# Shaping a minibinder for a Jannaschia histidine phosphatase

The target is a Jannaschia protein of the histidine phosphatase superfamily (Branch 1), possibly a single domain of it: MRLILLRHAKSSWDARDQDDFDRPLNKRGRNAAPKIGKWIAEHADPDTILVSSAARTRETWDLLGLSGTPSFRDDLYHADAVTIRRALPGAGCVLVIGHNPGIGIAAEAFAETPPDHPDFYRYPTAACTILDFDNGPDWRKGRVAGFAVPRDLDG

The starting design is an 88-residue minibinder: MEEVLEKLDEVEEEIEEDPAREKYEEYVEYWRRQVRIYEENIDSEDGEEIAEELIESAKEFFRYVKDMKDAIAEAVEELIEILEELFQ

Backbone model:
């Protein structure tokens, strides 16, 4: 099984009365999402795509440029790490697009050995971890195949 | 940073008294970790970015809970005020 854990790209704070669920990406986020999408495509072809139903996670998916049909999930909106784990199938290539702190905690909790990257523990917007499992997704059993943030991909 | 840590203790107390406390506990743990990472990077170019992320996370959580959890939301709003004053 390959698991891809992506935090949504940077969101906007421009609308003062806007509900959190409806906050869109900002310009920086919209520029970053295609870069992370290209990086994901170089490593994987997800067959299960689980996306929080919030505006910013949906917009991140749209801008990744990946093929496939997402499942938009209300239960992934502000989901904790345990909820994210419970949502996963036991096999295949799975992309999850979610929110901190749950998505970052999940990435750390799955990893057998954390990547040697200074940003892994703060898990900034559009941070992405790729994990490989022999026997489905278990805590501390994922081998980190890659980790990237958008500034790693500025070329 | 003592004032931030004291306010985090207060937010944690409000969360612990809430029937849904398990749902929110990860936020306080995350914020405590971000404070520590900030302190380890205060002299680097990443420090400002970490501080911005901490404030944005607290604001995101505030907007998420403000209509449902008055006591938690009030404590988090005070945390945001302290963070914004500290990082100006």
């Amino acid at each position: 099984m390959r698991l891809i854990l992506l935090r949504h790209a940077k969101s906007s704070w421009d609308a003062r009365d806007q509900d959190d669920f409806d906050r869109p990406l900002n310009k920086r986020g919209r520029n970053a999402a295609p870069k992370i999408g290209k990086w994901i495509a170089e490593h994987a072809d997800p067959d299960t795509i689980l996306v929080s139903s919030a505006a910013r996670t949906r917009e991140t998916w749209d801008l990744l440029g990946l093929s496939g049909t997402p499942s938009f999930r209300d239960d992934l909106y502000h989901a904790d790490a345990v909820t994210i784990r419970r949502a996963l199938p036991g096999a295949g290539c799975v992309l999850v697009i979610g929110h901190n702190p749950g998505i970052g905690i999940a990435a750390e909790a799955f990893a057998e050995t954390p990547p040697d990257h200074p940003d892994f523990y703060r898990y900034p917007t559009a941070a992405c971890t790729i994990l490989d499992f022999d026997n489905g997704p278990d805590w501390r059993k994922g081998r980190v195949a890659g980790f990237a943030v958008p500034r790693d991909l500025d070329g | 940073m003592e004032e931030v840590l004291e306010k985090l203790d207060e937010v944690e107390e409000e969360i612990e008294e809430d029937p849904a406390r398990e749902k929110y506990e990860e936020y306080v743990e995350y914020w405590r970790r971000q404070v520590r990472i900030y302190e380890e990077n205060i002299d680097s170019e990443d420090g400002e970015e970490i501080a911005e992320e901490l404030i944005e996370s607290a604001k995101e959580f505030f907007r998420y809970v403000k209509d449902m959890k008055d006591a938690i939301a009030e404590a988090v709003e005070e945390l945001i005020e302290i963070l914004e004053e500290l990082f100006q």

The binder meets the target through its second and third helices. Helix 2 lies against target Pro101, Ile105 and Tyr121. Helix 3 passes target Trp13 and a series of basic side chains, including Arg7, Lys10, Arg23, Arg56, Arg122 and Arg151. All structures and outcomes here are computational estimates, and none has been measured.

## Trial 1: I50W+E53Y

In binder helix 3, Ile50 rests against target Arg122, and Glu53 forms a salt bridge with target Arg7. With both made aromatic, the variant ranks far lower than the starting design. It has no reliable placement on the target, perhaps because the rings crowd the site or because a charge pair is lost.

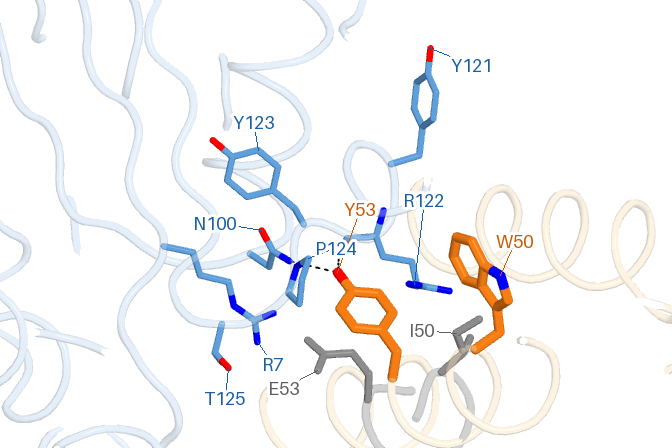
I50W+E53Y near target Arg7 and Arg122, with old side chains gray, new ones orange and target residues blue. Each close-up shows one of several predicted models, with close polar atoms joined by dashes; the discussion ignores those that don't recur across predictions.

## Trial 2: K59R+E60N

Binder Lys59 and Glu60 both touch target Trp13, and Glu60 also contacts His78 and pairs with Arg23 and Arg56. The substitutions leave the design ranked far lower. Arg59 finds no lasting partner, and Asn60 keeps only target His78. A neutral amide cannot replace the salt bridges, which is a likely cost, although Arg59 may contribute.

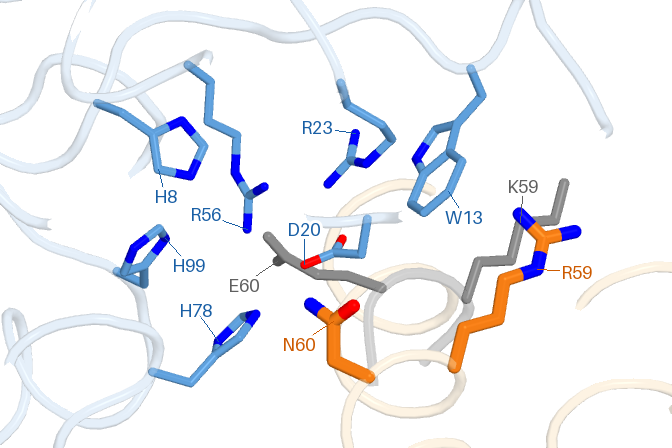
K59R+E60N with target Trp13, Arg23, Arg56 and His78.

## Trial 3: E26Y+Y30Q+E56V

On binder helix 2, Glu26 touches target Asp80, Ala81 and Ile105, while Tyr30 hydrogen-bonds to Asn100 and lies against Pro101. Binder Glu56 pairs with target Lys10 beside Trp13. This combination ranks far lower, and its binding geometry is uncertain. Lost contact at Pro101 or the missing charge opposite Lys10 could be responsible.

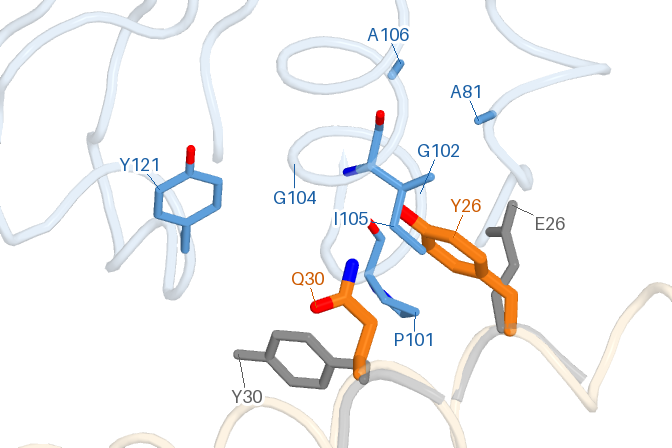
E26Y+Y30Q overlaid on the earlier design's pose, near target Ala81, Pro101 and Ile105.

## Trial 4: E53Q+E56D

Binder Glu53, the partner of target Arg7, loses its charge, and Glu56, against target Lys10 and Trp13, is shortened by one carbon. The variant ranks higher and becomes the best design so far, so both substitutions carry forward.

Gln53 hydrogen-bonds to target Arg7 and Thr125 and touches Pro124. Asp56 keeps the old contacts and adds a hydrogen bond to Trp13. Elsewhere, binder Lys23 reaches target His78, and binder Glu52 pairs with target Arg28. The gain may come from a better polar fit, since an amide both donates and accepts hydrogen bonds, but neither substitution is tested alone.

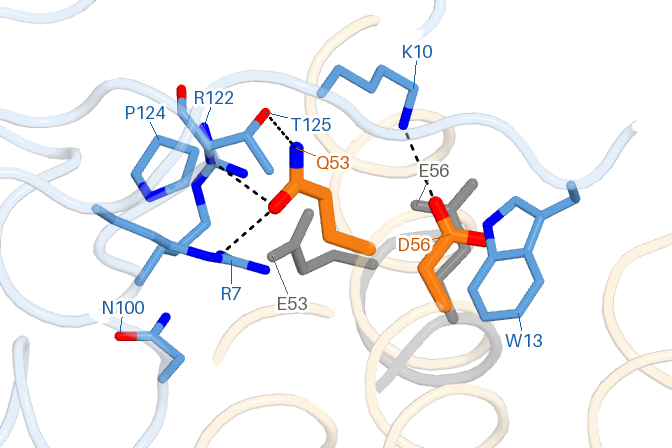
E53Q+E56D with target Arg7, Lys10, Trp13 and Thr125.

## Trial 5: Y30F+I37M+K59L

Binder Tyr30 now hydrogen-bonds to target Asn100 and the Arg122 backbone. Binder Ile37 sits against target Tyr121 and Arg122, and Lys59 against Trp13. Changing all three gives a far lower rank than the best design so far. No dependable complex emerges, so contacts cannot separate the missing hydroxyl from altered packing at the other positions.

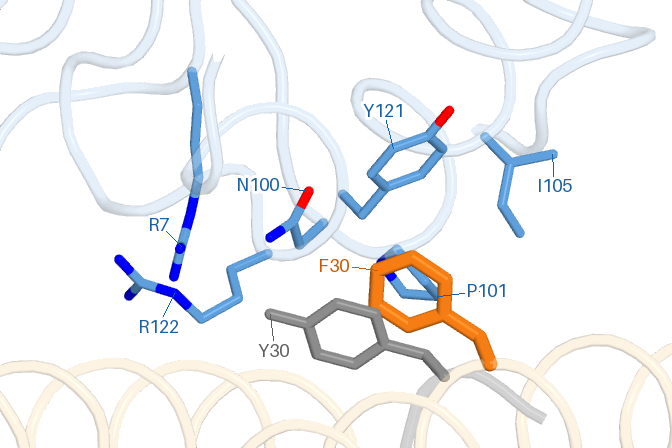
Y30F with target Asn100, Pro101 and Arg122.

## Trial 6: Y30Q+Q34K

Binder Tyr30 covers target Asn100 and Pro101, while Gln34, a helical turn away, only grazes Tyr121 and Arg122. This pair ranks far lower, with no well-defined docking. Glutamine offers the proline less nonpolar surface, and Lys34 may be repelled by target Arg122.

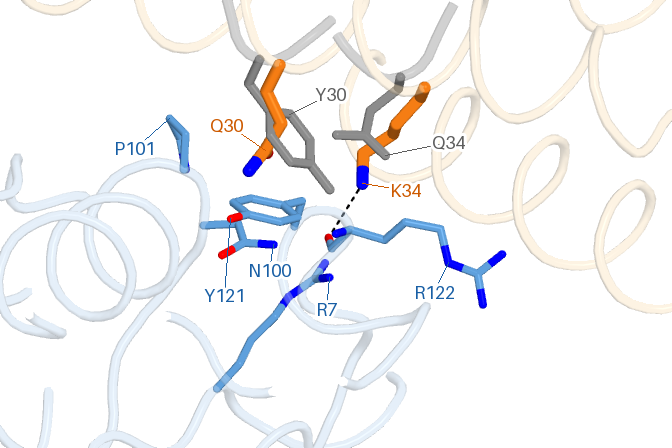
Y30Q+Q34K near target Asn100, Pro101, Tyr121 and Arg122.

## Trial 7: I50V+K59R

Two conservative substitutions alter binder Ile50, on target Arg122, and binder Lys59, on target Trp13. The result ranks far lower. Both new residues keep those partners, although binder Lys23 loses its packing against target His78 and binder Gln53 loses a hydrogen bond to target Thr125. These small shifts do not readily explain so large a drop.

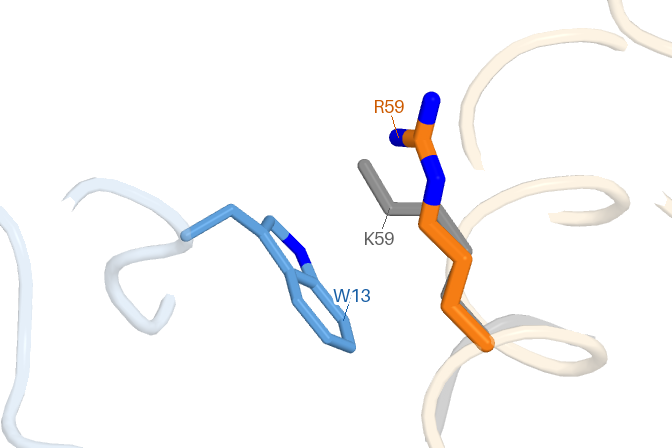
K59R beside target Trp13.

## Trial 8: I37F+K59V

Binder Ile37 contacts target Tyr121 and Arg122, and binder Lys59 lies along target Trp13. With a ring at 37 and a short branched chain at 59, the design ranks far lower and cannot be placed with confidence. Phenylalanine may be too bulky, while valine favors helices less than lysine does and may not reach the indole.

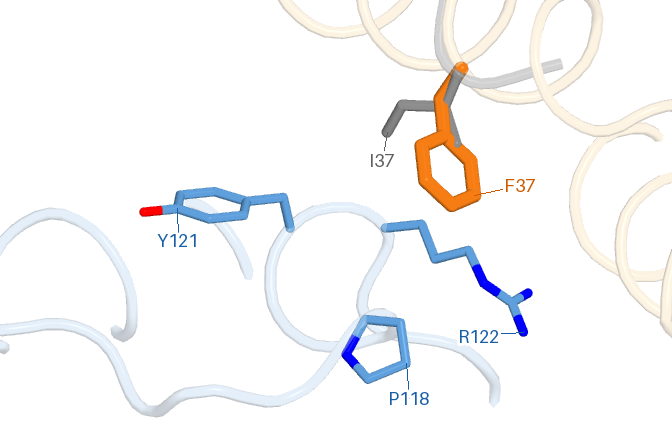
I37F with target Pro118, Tyr121 and Arg122.

## Trial 9: Y27F+Y30Q+L86K

Binder Tyr27 and Tyr30 share target Pro101 and hydrogen-bond to His78 and Asn100, respectively. Leu86, in binder helix 4, has no regular target contact. A far lower rank follows. Phe27 and Gln30 still touch Pro101, and Lys86 stays off the interface, but the hydrogen bonds of both tyrosines are gone. Their combined loss is a plausible cause.

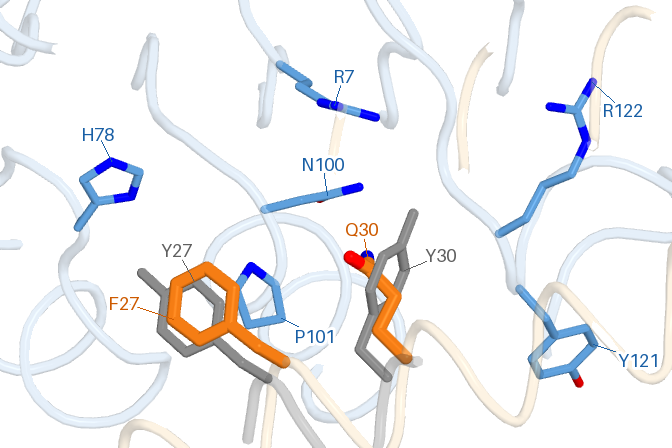
Y27F+Y30Q with target His78, Asn100 and Pro101.

## Trial 10: K23R+D56L

Binder Lys23 touches target His78 and hydrogen-bonds to its backbone, while binder Asp56 engages target Lys10 and Trp13. The variant ranks far lower, and its position on the target is unresolved. Like valine in trial 3, leucine at 56 can supply neither a salt bridge nor a side-chain hydrogen bond, which suggests that this position prefers an acid.

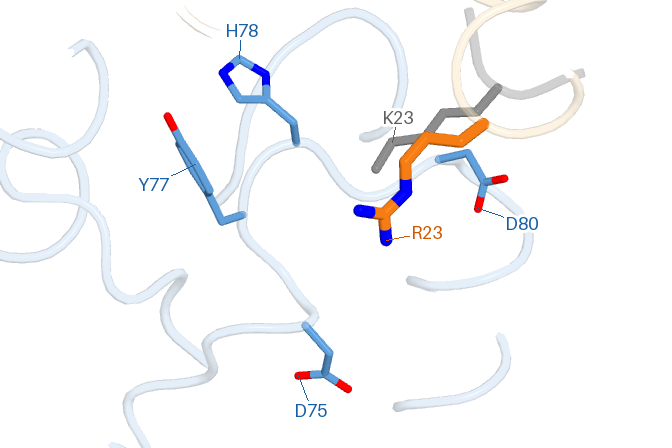
K23R near target Tyr77, His78 and Asp80.

## Trial 11: E26R+E60D+R63K

Binder Glu26 sits near the like-charged target Asp80, and binder Glu60 bridges target Arg23 and Arg56. Binder Arg63 hydrogen-bonds to the target backbone at Ala15, Arg16 and Gln18. Together the substitutions rank far lower and yield no trustworthy complex. Aspartate may fall short of the arginines, and lysine lacks the broad guanidinium group that spans the loop.

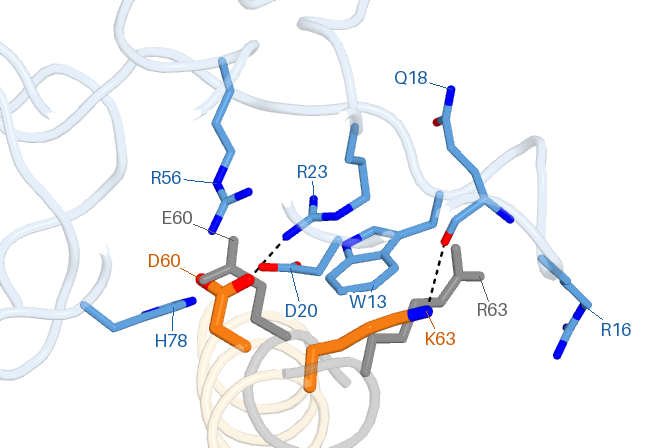
E60D+R63K with target Trp13, Arg16, Gln18, Arg23 and Arg56.

## Trial 12: E26L+E49K

Binder Glu26 lies against target Asp80 and Ile105, and binder Glu49 pairs with target Arg151. Replacing both acids sends the design far lower in rank. Leu26 touches target Pro101, while Lys49 touches Arg122 and brings positive charge close to Arg151. That repulsion probably hurts, as may the loss of contact between binder Lys23 and target His78.

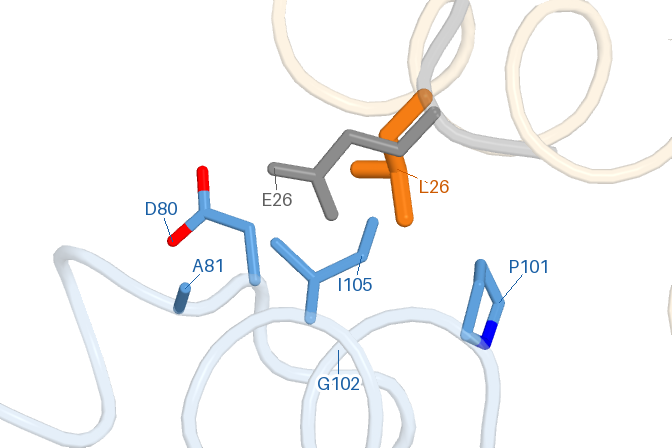
E26L with target Asp80, Pro101 and Ile105.

## Trial 13: Y27L+Y64T

Binder Tyr27 hydrogen-bonds to target His78, and binder Tyr64 leans on target Tyr77 and His78. With smaller residues at both positions, the design ranks far lower. No clear binding mode is predicted, possibly because both helices lose aromatic contact with the same target loop.

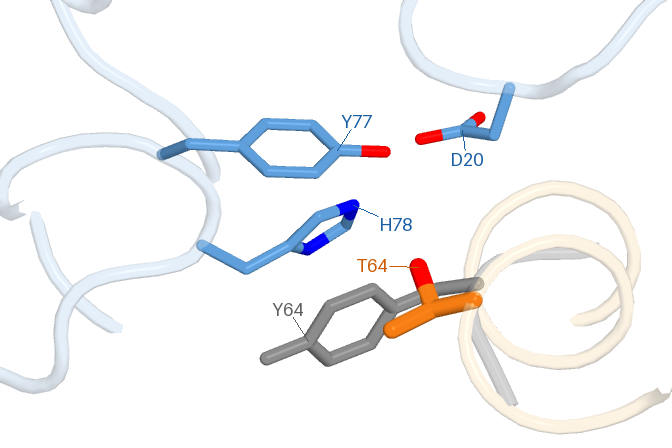
Y64T overlaid on the earlier design's pose, near target Asp20, Tyr77 and His78.

## Trial 14: R33M+Q34E+E60R

Binder Arg33 pairs with target Glu108, Gln34 brushes target Tyr121 and Arg122, and Glu60 pairs with target Arg23 and Arg56. This set ranks far lower, with no settled orientation. Methionine cannot form the salt bridge, and Arg60 would face two positive charges, so poor charge matching is the likely reason.

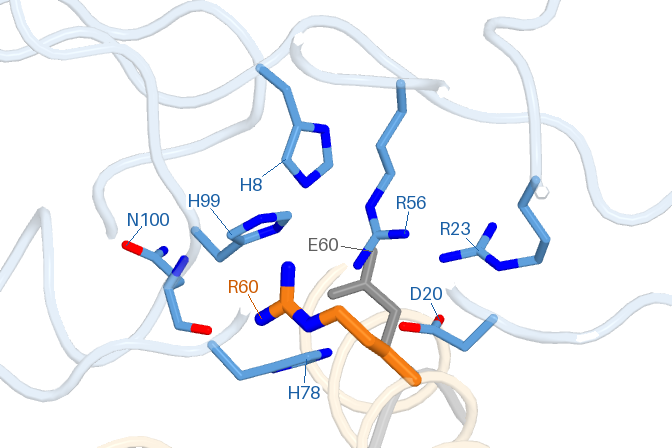
E60R overlaid on the earlier design's pose, near target Asp20, Arg23 and Arg56.

## Trial 15: Y30M+Q34V

Binder Tyr30 lies on target Pro101 and hydrogen-bonds to Asn100 and the Arg122 backbone, while binder Gln34 makes only glancing contact. The variant ranks higher, and both substitutions join the best design so far.

Met30 keeps the Pro101 contact without those hydrogen bonds, and Val34 just skims Arg122. Binder Arg33 and Gln53 gain hydrogen bonds to the target backbone at Tyr121 and Arg122, though Gln53 gives up Pro124 and a bond to Thr125. Flexible, nonpolar methionine may let the helices settle differently, but its effect cannot be separated from that of Val34.

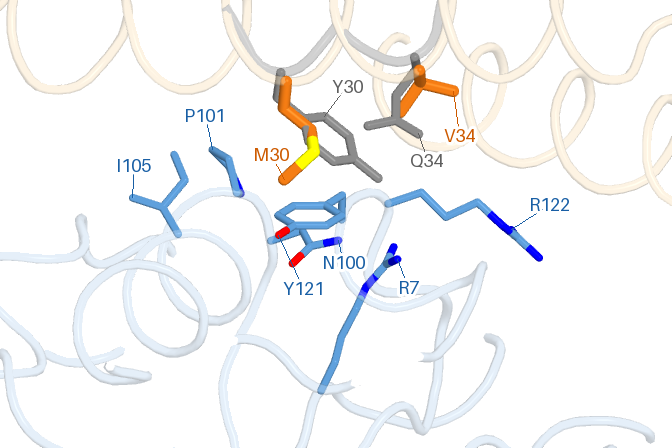
Y30M+Q34V with target Asn100, Pro101, Tyr121 and Arg122.

## Trial 16: E14V+E29I+E45P

Binder Glu14 in helix 1, Glu29 in helix 2 and Glu45 in the loop before helix 3 make no persistent contact with the target. With all three replaced, the design ranks higher, and the substitutions are kept. The new residues make none either, so contacts do not explain the gain. A stiffer loop or a smaller net negative charge might play a part.

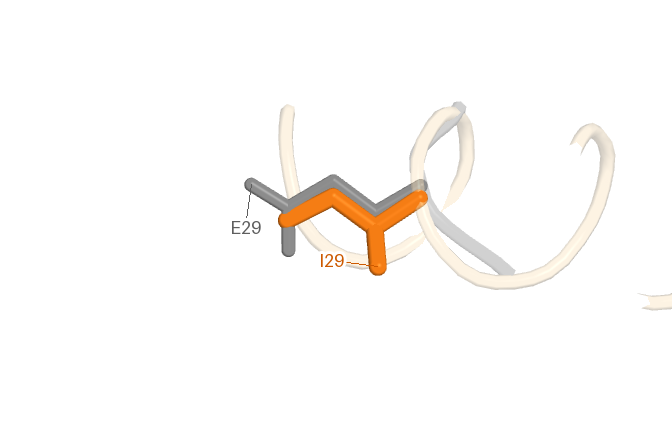
E29I, with no target residue close enough to be drawn.

## The final design

The overall best carries E14V+E29I+Y30M+Q34V+E45P+E53Q+E56D. It ranks far higher than the starting design, and its interface is predicted with confidence.

Its sequence is: MEEVLEKLDEVEEVIEEDPAREKYEEYVIMWRRVVRIYEENIDSPDGEEIAEQLIDSAKEFFRYVKDMKDAIAEAVEELIEILEELFQ

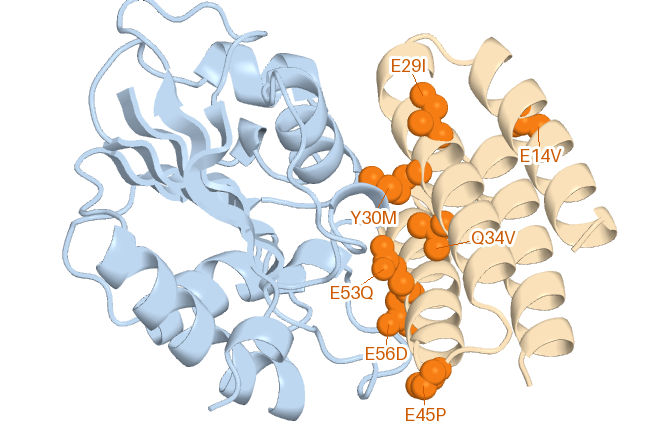
The whole final complex, with the target pale blue, the binder pale orange and side chains that differ from the start as orange spheres.

## What this target wants from a binder

Because every trial combines substitutions, preferences at single positions are inferences. Along binder helix 3, the predictions favor acids facing the target's bases: Asp46 and Glu49 at Arg151, Glu52 and Asp56 at Lys10, and a full-length Glu60 at Arg23 and Arg56. Position 53 suits a neutral amide. Binder Ile50 against target Arg122, Lys59 against Trp13, Arg63 along the loop backbone and Tyr64 against Tyr77 and His78 appear worth preserving.

On binder helix 2, the predictions favor Lys23 and Tyr27 hydrogen-bonding to target His78, Glu26 at the Ala81 backbone, Arg33 paired with Glu108, and Ile37 on Tyr121. Binder Met30 over target Pro101 does well together with Val34.

The predictions disfavor removing or reversing the charges at binder positions 49, 56 and 60, placing large rings at 37 or 50, and using glutamine at 30. Even conservative substitutions at the interface call for caution, as I50V+K59R shows.